Swaps in an antibody Fv against a Ner DNA-binding domain

The target was a Ner winged helix-turn-helix DNA-binding domain-containing protein from Alphaproteobacteria.

Target sequence: MARTADMVPAEIRFRLNSKGLTFADVDRAYGLKDGTARKAARQPHIDGELAIAEMLSCSPRELWPSRFGVGGKRLKPQPVKNYTDPPRLSHRQKQRAA

Starting Fv, numbered sequentially along each chain: VH: QVQLQESGPGLVAPSQSLSITCTVSGFPLTLHHMNWVRQPPGKGLEWLGMIRHDGKTVYNSALKSRLSISKDNSKSQVFLKMNSLHTDDTARYYCARLSMGAPRYWGQGTTLTVSS VL: DIVLTQSPASLSASVGETVTITCRASGNVDYELAWYQQKQGKSPQLLVYYTNRLADGVPSRFSGSGSGTQYSLKINSLQPEDFGSYYCQHSYSYPYTFGGGTKLEIK

Predicted structure:
């Protein structure tokens, strides 16, 4: 069954951690700039998405269905909502307009 | 620096077994998937299988009954074993590290000739 | 198994020309398609991954496109060092498979 919503960053981190991996480990393994995998979990970044998905043995569309279109085509541009943090986190970021 | 080097017997008789070693440096096998690919003389590339960072293996379905891939993380070595060799198994054998869905870093390959 | 059919099997072109090589998959590969260049006697070199992402160090005259079952590699302004064989490869499902190859000869 295909996902209808993107996996939240906390779930991605949990799955990596269950394999003994951190976002930093993904960056190092794939030669990505520091912070890339963590950014990809929250916002569109194709190389970070591919690296995380490979580490988790799945496709990037399984993790972030909203970032891809017909035939697996990477959306460009992405929907605007994909560039913003999720609203109303439990310790929410400062000063978000609701 | 990522380096991969294959070593093998060169010449083997039919019906015998092949053992090829891929020795790597510059990266840990615990974080990367490793592929084996072969190329018969003058022909295209054929994927043989993969050993994942966690040690699970996947094989080319046509060759599965004859293939075994294993690794030793501490020695930075990946092993390909193939039984019941035929002359059709004559090829150059490569190991390659997967990156983002593609075997990206390749060794130079080692040639296996199966001949009586 | 997903079969990748490349076309043409061989082609000749002059320096400065633009060429396109196609790869047709027997089933959807969902953008998980790579391209390699192989010069005679050498290991394959990755050019493009995930349909249209250039590998590090690959000249921008190479570009990939496609979706679903149909993909292409385009080489603009062909250079003498571009001759050799080209292969597509998918990672959508196991087993991974390669196309049959395209031999590019420079006139």
């Amino acid at each position: 069954m295909a996902r209808t919503a993107d996996m939240v960053p906390a779930e991605i981190r949990f799955r990596l951690n269950s394999k003994g991996l951190t976002f930093a480990d993904v960056d190092r393994a794939y030669g990505l700039k520091d912070g890339t995998a963590r950014k990809a979990a929250r916002q569109p970044h194709i190389d970070g998405e591919l690296a995380i998905a490979e580490m988790l043995s799945c496709s990037p569309r399984e993790l972030w269905p909203s970032r891809f279109g017909v035939g697996g085509k990477r959306l460009k541009p992405q929907p605007v909502k994909n560039y913003t943090d999720p609203p109303r986190l439990s310790h929410r970021q400062k000063q978000r307009a609701a | 620096q990522v380096q991969l080097q294959e070593s093998g017997p060169g010449l083997v008789a039919p019906s015998q077994s092949l053992s090829i070693t891929c020795t790597v440096s510059g990266f840990p096998l615990t974080l990367h998937h490793m592929n084996w690919v072969r190329q018969p003389p003058g022909k295209g590339l054929e994927w043989l299988g993969m050993i994942r960072h966690d040690g699970k293996t996947v094989y080319n379905s046509a060759l599965k009954s004859r293939l075994s891939i294993s690794k030793d993380n501490s020695k930075s070595q990946v092993f390909l074993k193939m039984n019941s060799l035929h002359t059709d198994d004559t090829a150059r054998y490569y190991c390659a590290r997967l990156s983002m869905g593609a075997p990206r870093y390749w060794g130079q390959g080692t040639t296996l000739t199966v001949s009586s | 198994d997903i079969v990748l059919t490349q076309s043409p099997a061989s082609l000749s072109a002059s320096v400065g020309e633009t060429v396109t090589i196609t790869c047709r998959a027997s089933g959807n590969v969902d953008y998980e398609l790579a391209w390699y260049q192989q010069k005679q006697g050498k290991s394959p070199q990755l050019l493009v991954y995930y349909t249209n992402r250039l590998a590090d160090g690959v000249p921008s005259r190479f570009s990939g496109s496609g979706s679903g079952t149909q993909y292409s590699l385009k080489i603009n302004s062909l250079q003498p060092e571009d001759f050799g064989s080209y292969y597509c490869q998918h990672s959508y499902s196991y087993p991974y498979t390669f196309g049959g190859g395209t031999k590019l000869e420079i006139k």

Every structure and effect on binding described here was predicted by a model, and none was measured.

1. The first candidate was heavy S99H/light Y50F. Heavy S99 grazed target Y30 and E54, while light Y50 lay against target I46, L50, P60 and F68 and hydrogen-bonded to the G72 backbone. The pair left a much weaker predicted binder. No reliable complex emerged, so the lost hydroxyl and the bulkier histidine were both suspects.

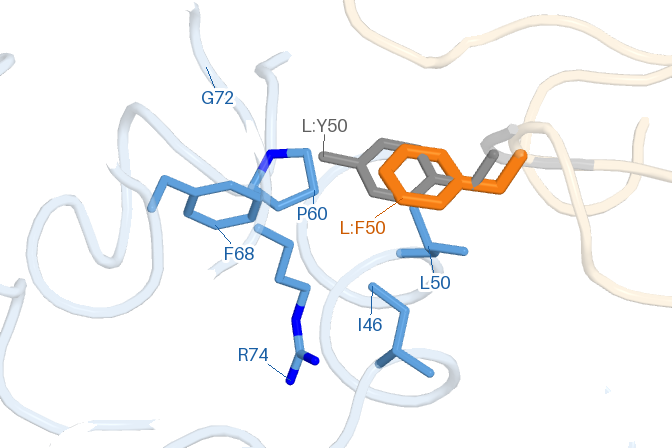
Light Y50F near target I46, L50, F68 and G72, with the old side chain gray, the new one orange and the target blue. Each close-up shows one of several predicted models, with close polar atoms joined by dashes; a bond that most other predictions lack is treated as absent in the text.

2. Next came heavy G101S/light D30L/light R53K. The heavy G101 backbone bonded to target E54, and light D30 and R53 formed salt bridges with target R61 and D47, respectively. According to the model, these swaps likely diminished binding severely. The Fv could not be placed with confidence, leaving the cause unclear.

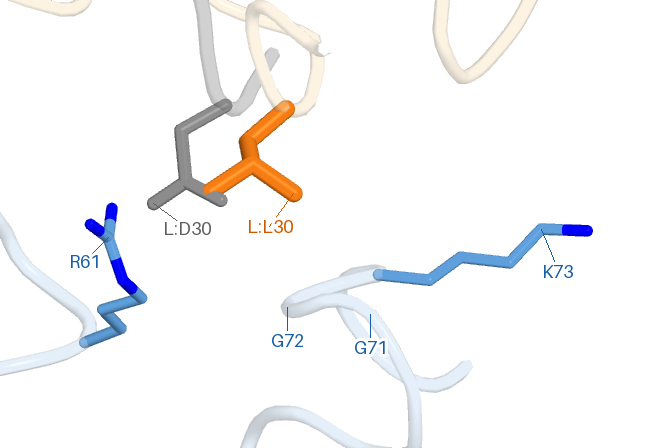
Light D30L near target R61 and G72.

3. Heavy R52T/light Y50D changed an arginine that brushed target S57 and the tyrosine lying on target I46, L50 and F68. The variant lost much of its predicted affinity. It had no dependable pose, but a short, charged aspartate would plausibly cover that hydrophobic patch poorly.

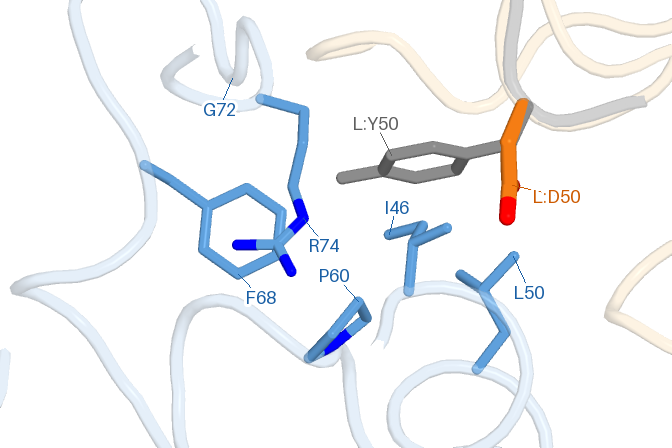
Light Y50D laid onto the template's pose, near target I46, L50 and F68.

4. In heavy M100L/light R53Q, the methionine had packed against target Y30, D47 and L50, and the arginine had touched target I46 and paired with D47. The template was outperformed in predicted binding, and this candidate replaced it. Leucine kept the packing and a backbone bond to target E54 while adding A51, perhaps because its branched tip fitted more snugly. Glutamine stayed on target I46 without the salt bridge, which was apparently dispensable.

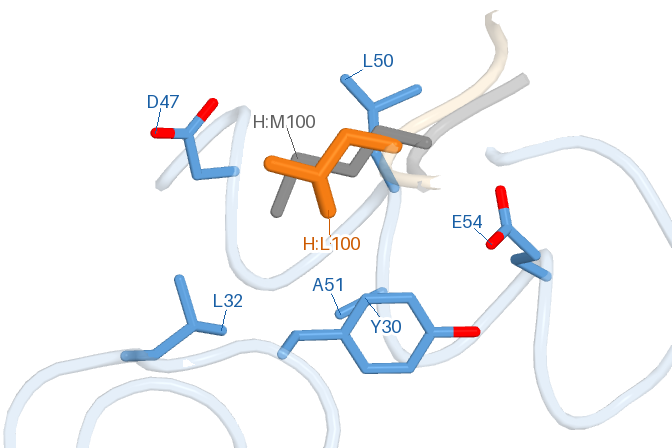
Heavy M100L among target Y30, D47, L50 and A51.

5. Light V29I/D30A/Y94T altered two residues without steady target contacts, plus the aspartate bonded to target R61 and the G72 backbone. Predicted binding improved, and all three swaps entered the template. Alanine rested against target R61 and G72, and light Y92 also reached R61. Close packing may have served this edge as well as charge, though no swap could be credited alone.

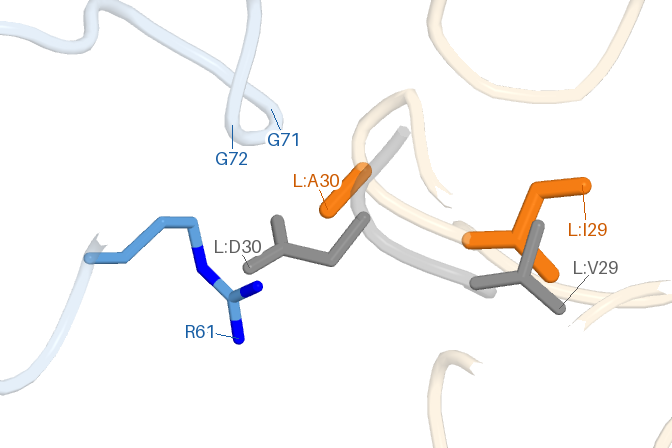
Light D30A/V29I near target R61, G71 and G72.

6. Heavy G101N/light N52D replaced the glycine whose backbone bonded to target E54 and an asparagine with no lasting contact. With these swaps, modelled binding appeared enhanced, and both were carried forward. Heavy N101 kept the backbone bond and added packing on target L50, while light D52 formed a salt bridge with target K76. Either addition could explain the gain.

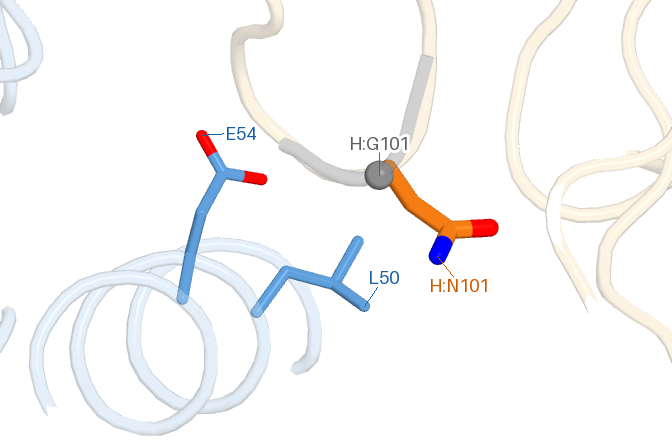
Heavy G101N beside target L50 and E54.

7. In heavy L31F/light Y31G, the leucine had touched target L21 and M55, and the tyrosine target K73 and R74. The swaps left a predicted binder about as good, and the template stayed. Phenylalanine kept both contacts, whereas glycine made none. The light-chain ring seemed expendable, unless the phenylalanine compensated for it.

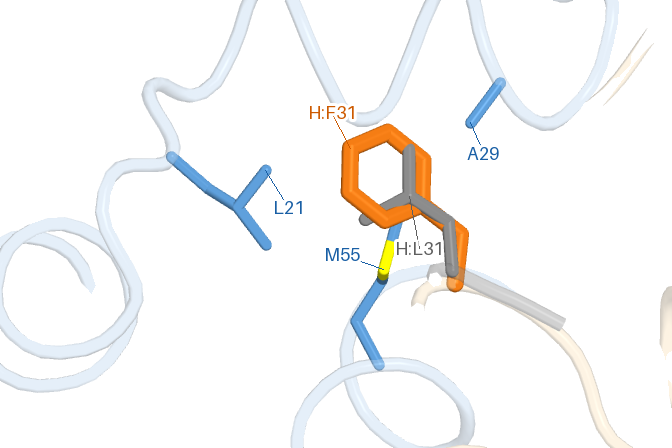
Heavy L31F near target L21 and M55.

8. Heavy H32I/heavy S99V/light D52Q changed a histidine on target A29 and Y30, the serine grazing target Y30 and E54, and the partner of target K76. The model indicated that binding likely fell sharply. Isoleucine lost target Y30, glutamine lost the salt bridge, and valine pressed on target Y30 and E54. Heavy L31 left target L21 and M55, suggesting that the heavy chain had shifted.

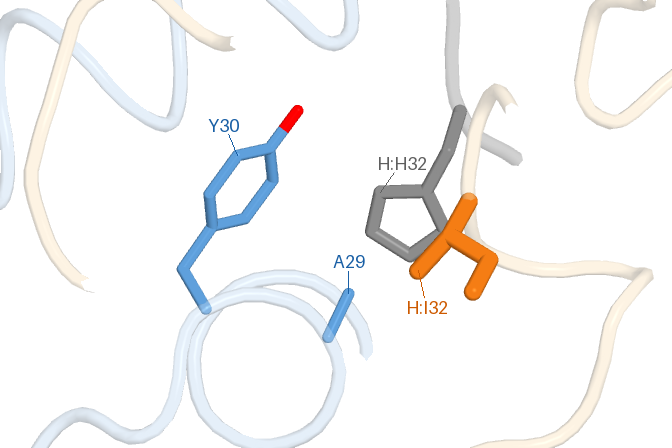
Heavy H32I beside target A29 and Y30.

9. Heavy S99T/light Y50V/light D52P revisited that serine, the ring on target I46, L50 and F68, and the aspartate paired with target K76. This variant lost a great deal of computed affinity. No credible pose was found. Valine was probably too short to span the patch, and proline could not form a salt bridge.

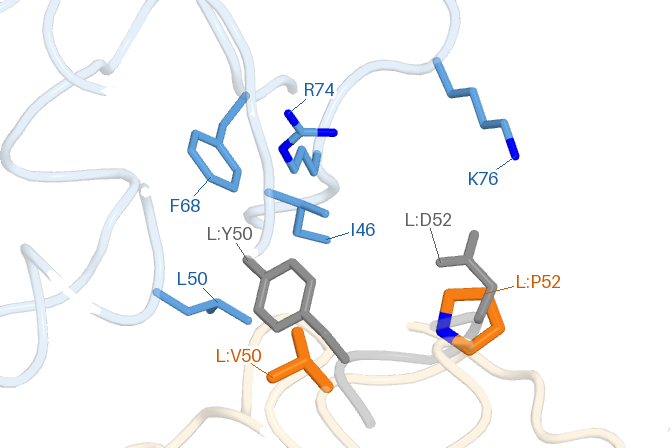
Light Y50V/D52P near target I46, L50, F68 and K76.

10. Heavy L98E/L100I exchanged one leucine resting on target E54 and another nestled among target Y30, D47, L50 and A51. The template remained by far the better predicted binder. Glutamate put a negative charge beside target E54, which likely repelled it. Isoleucine, branching closer to the backbone, lost target D47 and A51.

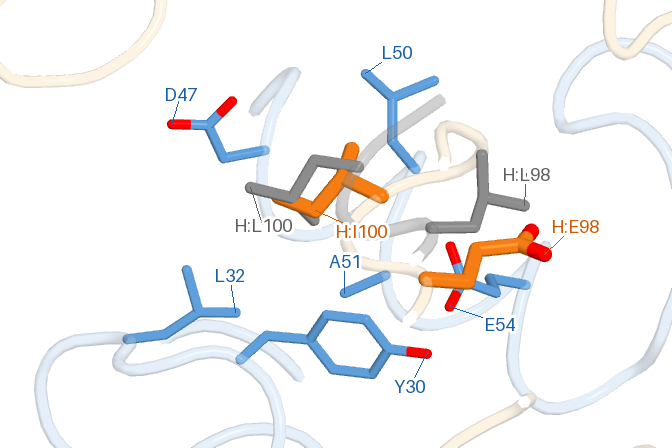
Heavy L100I/L98E near target Y30, D47, L50, A51 and E54.

11. Heavy S99W/L100R changed the serine at the margin of target Y30 and E54 and the same nestled leucine. Computed binding worsened greatly. Arginine paired with target D47 and bonded to the Y30 backbone but lost A51, while tryptophan gained nothing. The new polar bonds may not have repaid the cost of putting charge and bulk in a largely hydrophobic site.

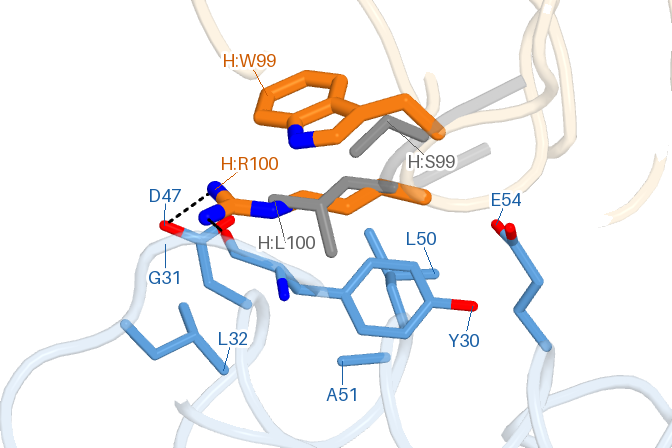
Heavy L100R/S99W near target Y30, D47, A51 and E54.

12. In heavy R97K/light Y31V/light Y92F, heavy R97 had skimmed target A29, light Y31 had lain on target K73 and R74, and light Y92 had brushed target R61. With these swaps, predicted binding appeared greatly diminished. Valine touched target G72 and K73, and light N28 lost its packing on target G71. Such small changes did not explain the drop.

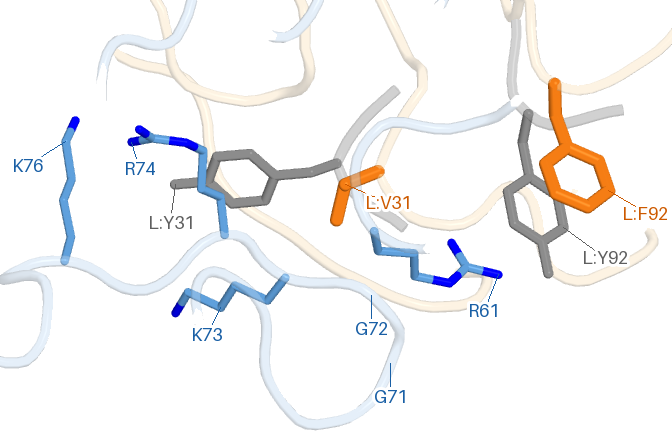
Light Y31V/Y92F near target R61, G72, K73 and R74.

13. Heavy L98F/L100F substituted rings for the leucines on target E54 and around target Y30 and L50. This left a weaker predicted binder. Heavy F98 still touched target E54, and heavy F100 reached target L32 but lost A51. Heavy H33 lost its hold on target E54, so the rings may have nudged their neighbours out of position.

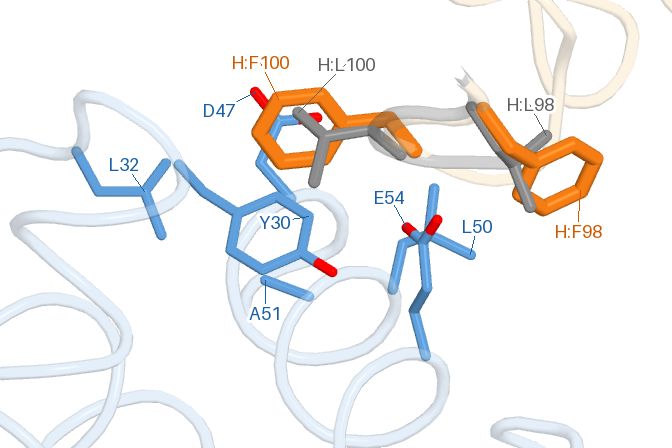
Heavy L100F/L98F near target Y30, L32, A51 and E54.

14. Heavy H53S/heavy K56I/light Y31E replaced a histidine bonded to target S57 and the M55 backbone, a lysine without steady contacts, and the tyrosine on target K73 and R74. By the model's account, binding was likely little affected, and the template was kept. Neither new heavy residue engaged the target, and glutamate touched target K73 without a salt bridge. The lost contacts were presumably peripheral.

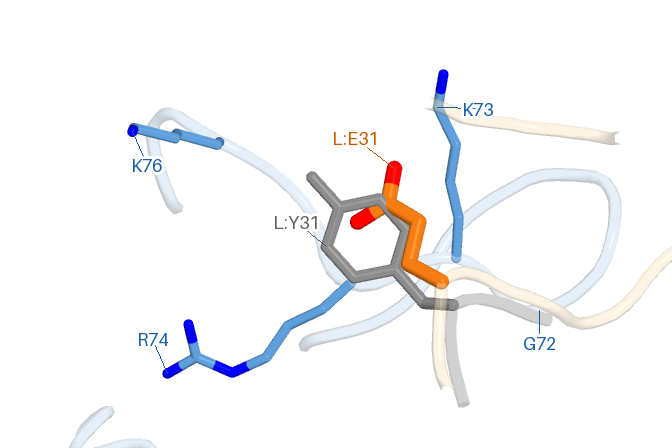
Light Y31E near target K73 and R74.

15. In light N28Q/Y49K, the asparagine had bonded to the target G71 backbone, while the framework tyrosine had bonded to target D47 and packed on L50. The variant's predicted affinity dropped steeply. Its pose was too uncertain to read, though a flexible lysine might poorly replace a ring offering both a flat face and a hydroxyl.

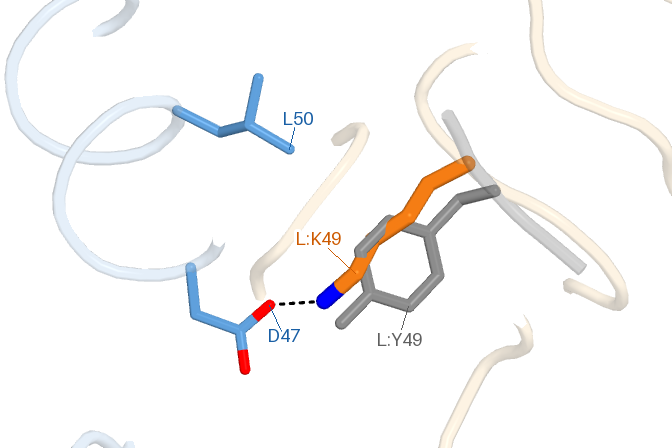
Light Y49K near target D47 and L50.

16. Heavy R97I/S99I changed two residues in faint contact, the arginine with target A29 and the serine with target Y30 and E54. The template was predicted to be much the better binder. Heavy I97 made no steady contact, and heavy I99 packed on target E54. Heavy H33 and H53 lost their bonds to the target backbone, hinting that the original pair helped shape the heavy-chain loops.

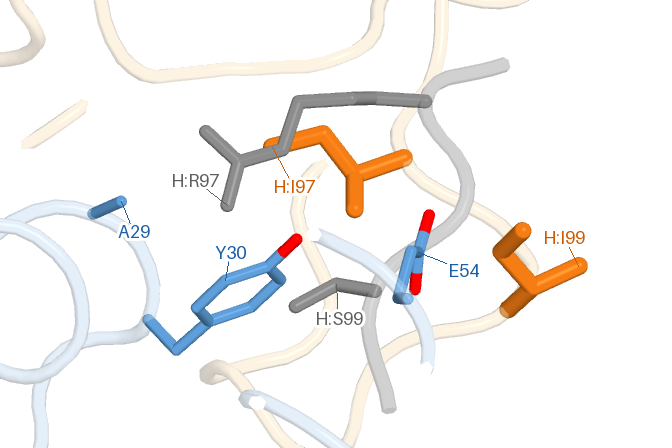
Heavy S99I/R97I near target A29, Y30 and E54.

17. Heavy L98Y/light Y31R/light Y50D replaced the leucine on target E54, the tyrosine on target K73 and R74, and the tyrosine on target I46, L50 and F68. Modelled binding worsened drastically. No trustworthy complex formed, as with every swap at light Y50, so uncovering the hydrophobic patch was a likely contributor.

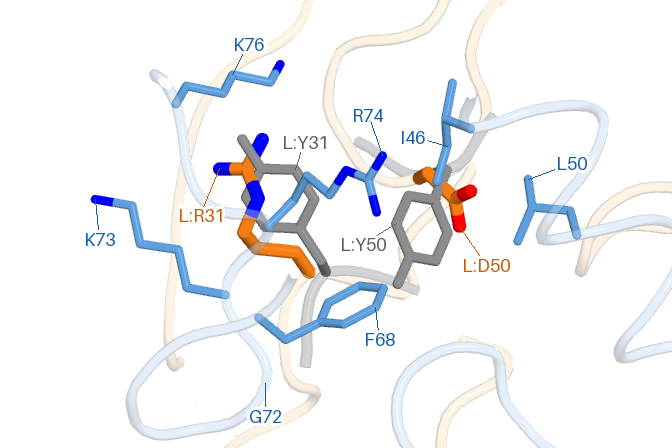
Light Y50D/Y31R laid onto the template's pose, near target I46, L50, F68, K73 and R74.

18. Heavy L98I/light A30T/light Y31R changed residues resting on target E54, G72, and K73 and R74, respectively. In their presence, computed binding appeared far weaker. Isoleucine only skimmed target E54, threonine stayed on G72, and arginine lay on G72 and K73. Looser packing and a positive charge beside a basic stretch of the target could both have hurt.

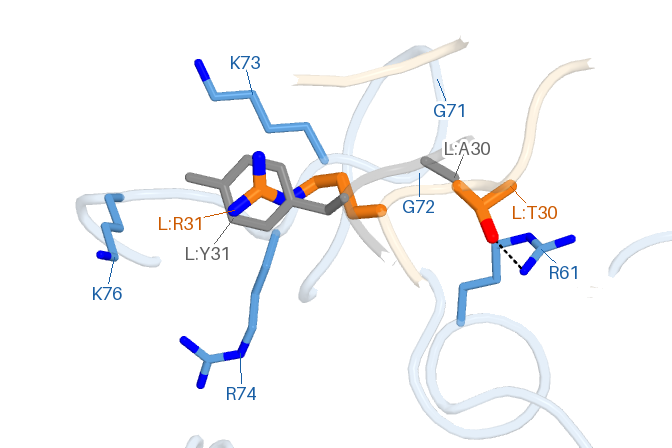
Light Y31R/A30T near target G72, K73 and R74.

The best design was candidate 6, predicted to bind far better than the start and with a confidently modelled interface. It carried heavy M100L/G101N and light V29I/D30A/N52D/R53Q/Y94T.

Final sequence: VH: QVQLQESGPGLVAPSQSLSITCTVSGFPLTLHHMNWVRQPPGKGLEWLGMIRHDGKTVYNSALKSRLSISKDNSKSQVFLKMNSLHTDDTARYYCARLSLNAPRYWGQGTTLTVSS VL: DIVLTQSPASLSASVGETVTITCRASGNIAYELAWYQQKQGKSPQLLVYYTDQLADGVPSRFSGSGSGTQYSLKINSLQPEDFGSYYCQHSYSTPYTFGGGTKLEIK

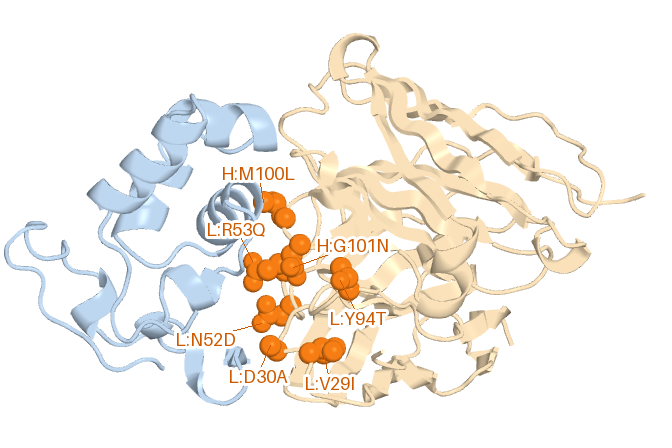
The final complex, with the target pale blue, the binder pale orange and the changed side chains as orange spheres.

Because swaps always came in groups, the preferences at single positions are inferences. The predictions favor an interface centred on the target helix bearing I46, D47, L50, A51 and E54. Heavy 100 did best as leucine, filling the space between this helix and target Y30. The backbones of heavy L100 and N101 bonded to target E54, with heavy L98 and H33 alongside it. From the light chain, the predictions favor tyrosines at 49 and 50, the first bonding to target D47 and the second covering I46, L50 and F68.

At the edges, they favor an acidic light 52 facing target K76, a small light 30 against target G72, and a neutral glutamine at light 53 on target I46. Heavy 31, heavy 53 and light 31 tolerated some change.

The predictions argue against replacing either of the two central tyrosines, enlarging heavy S99, disturbing heavy R97 or L98, and placing an acid beside target E54 or a bulky or charged residue at heavy 100. A salt bridge did not guarantee better predicted binding, and two improvements came while giving one up.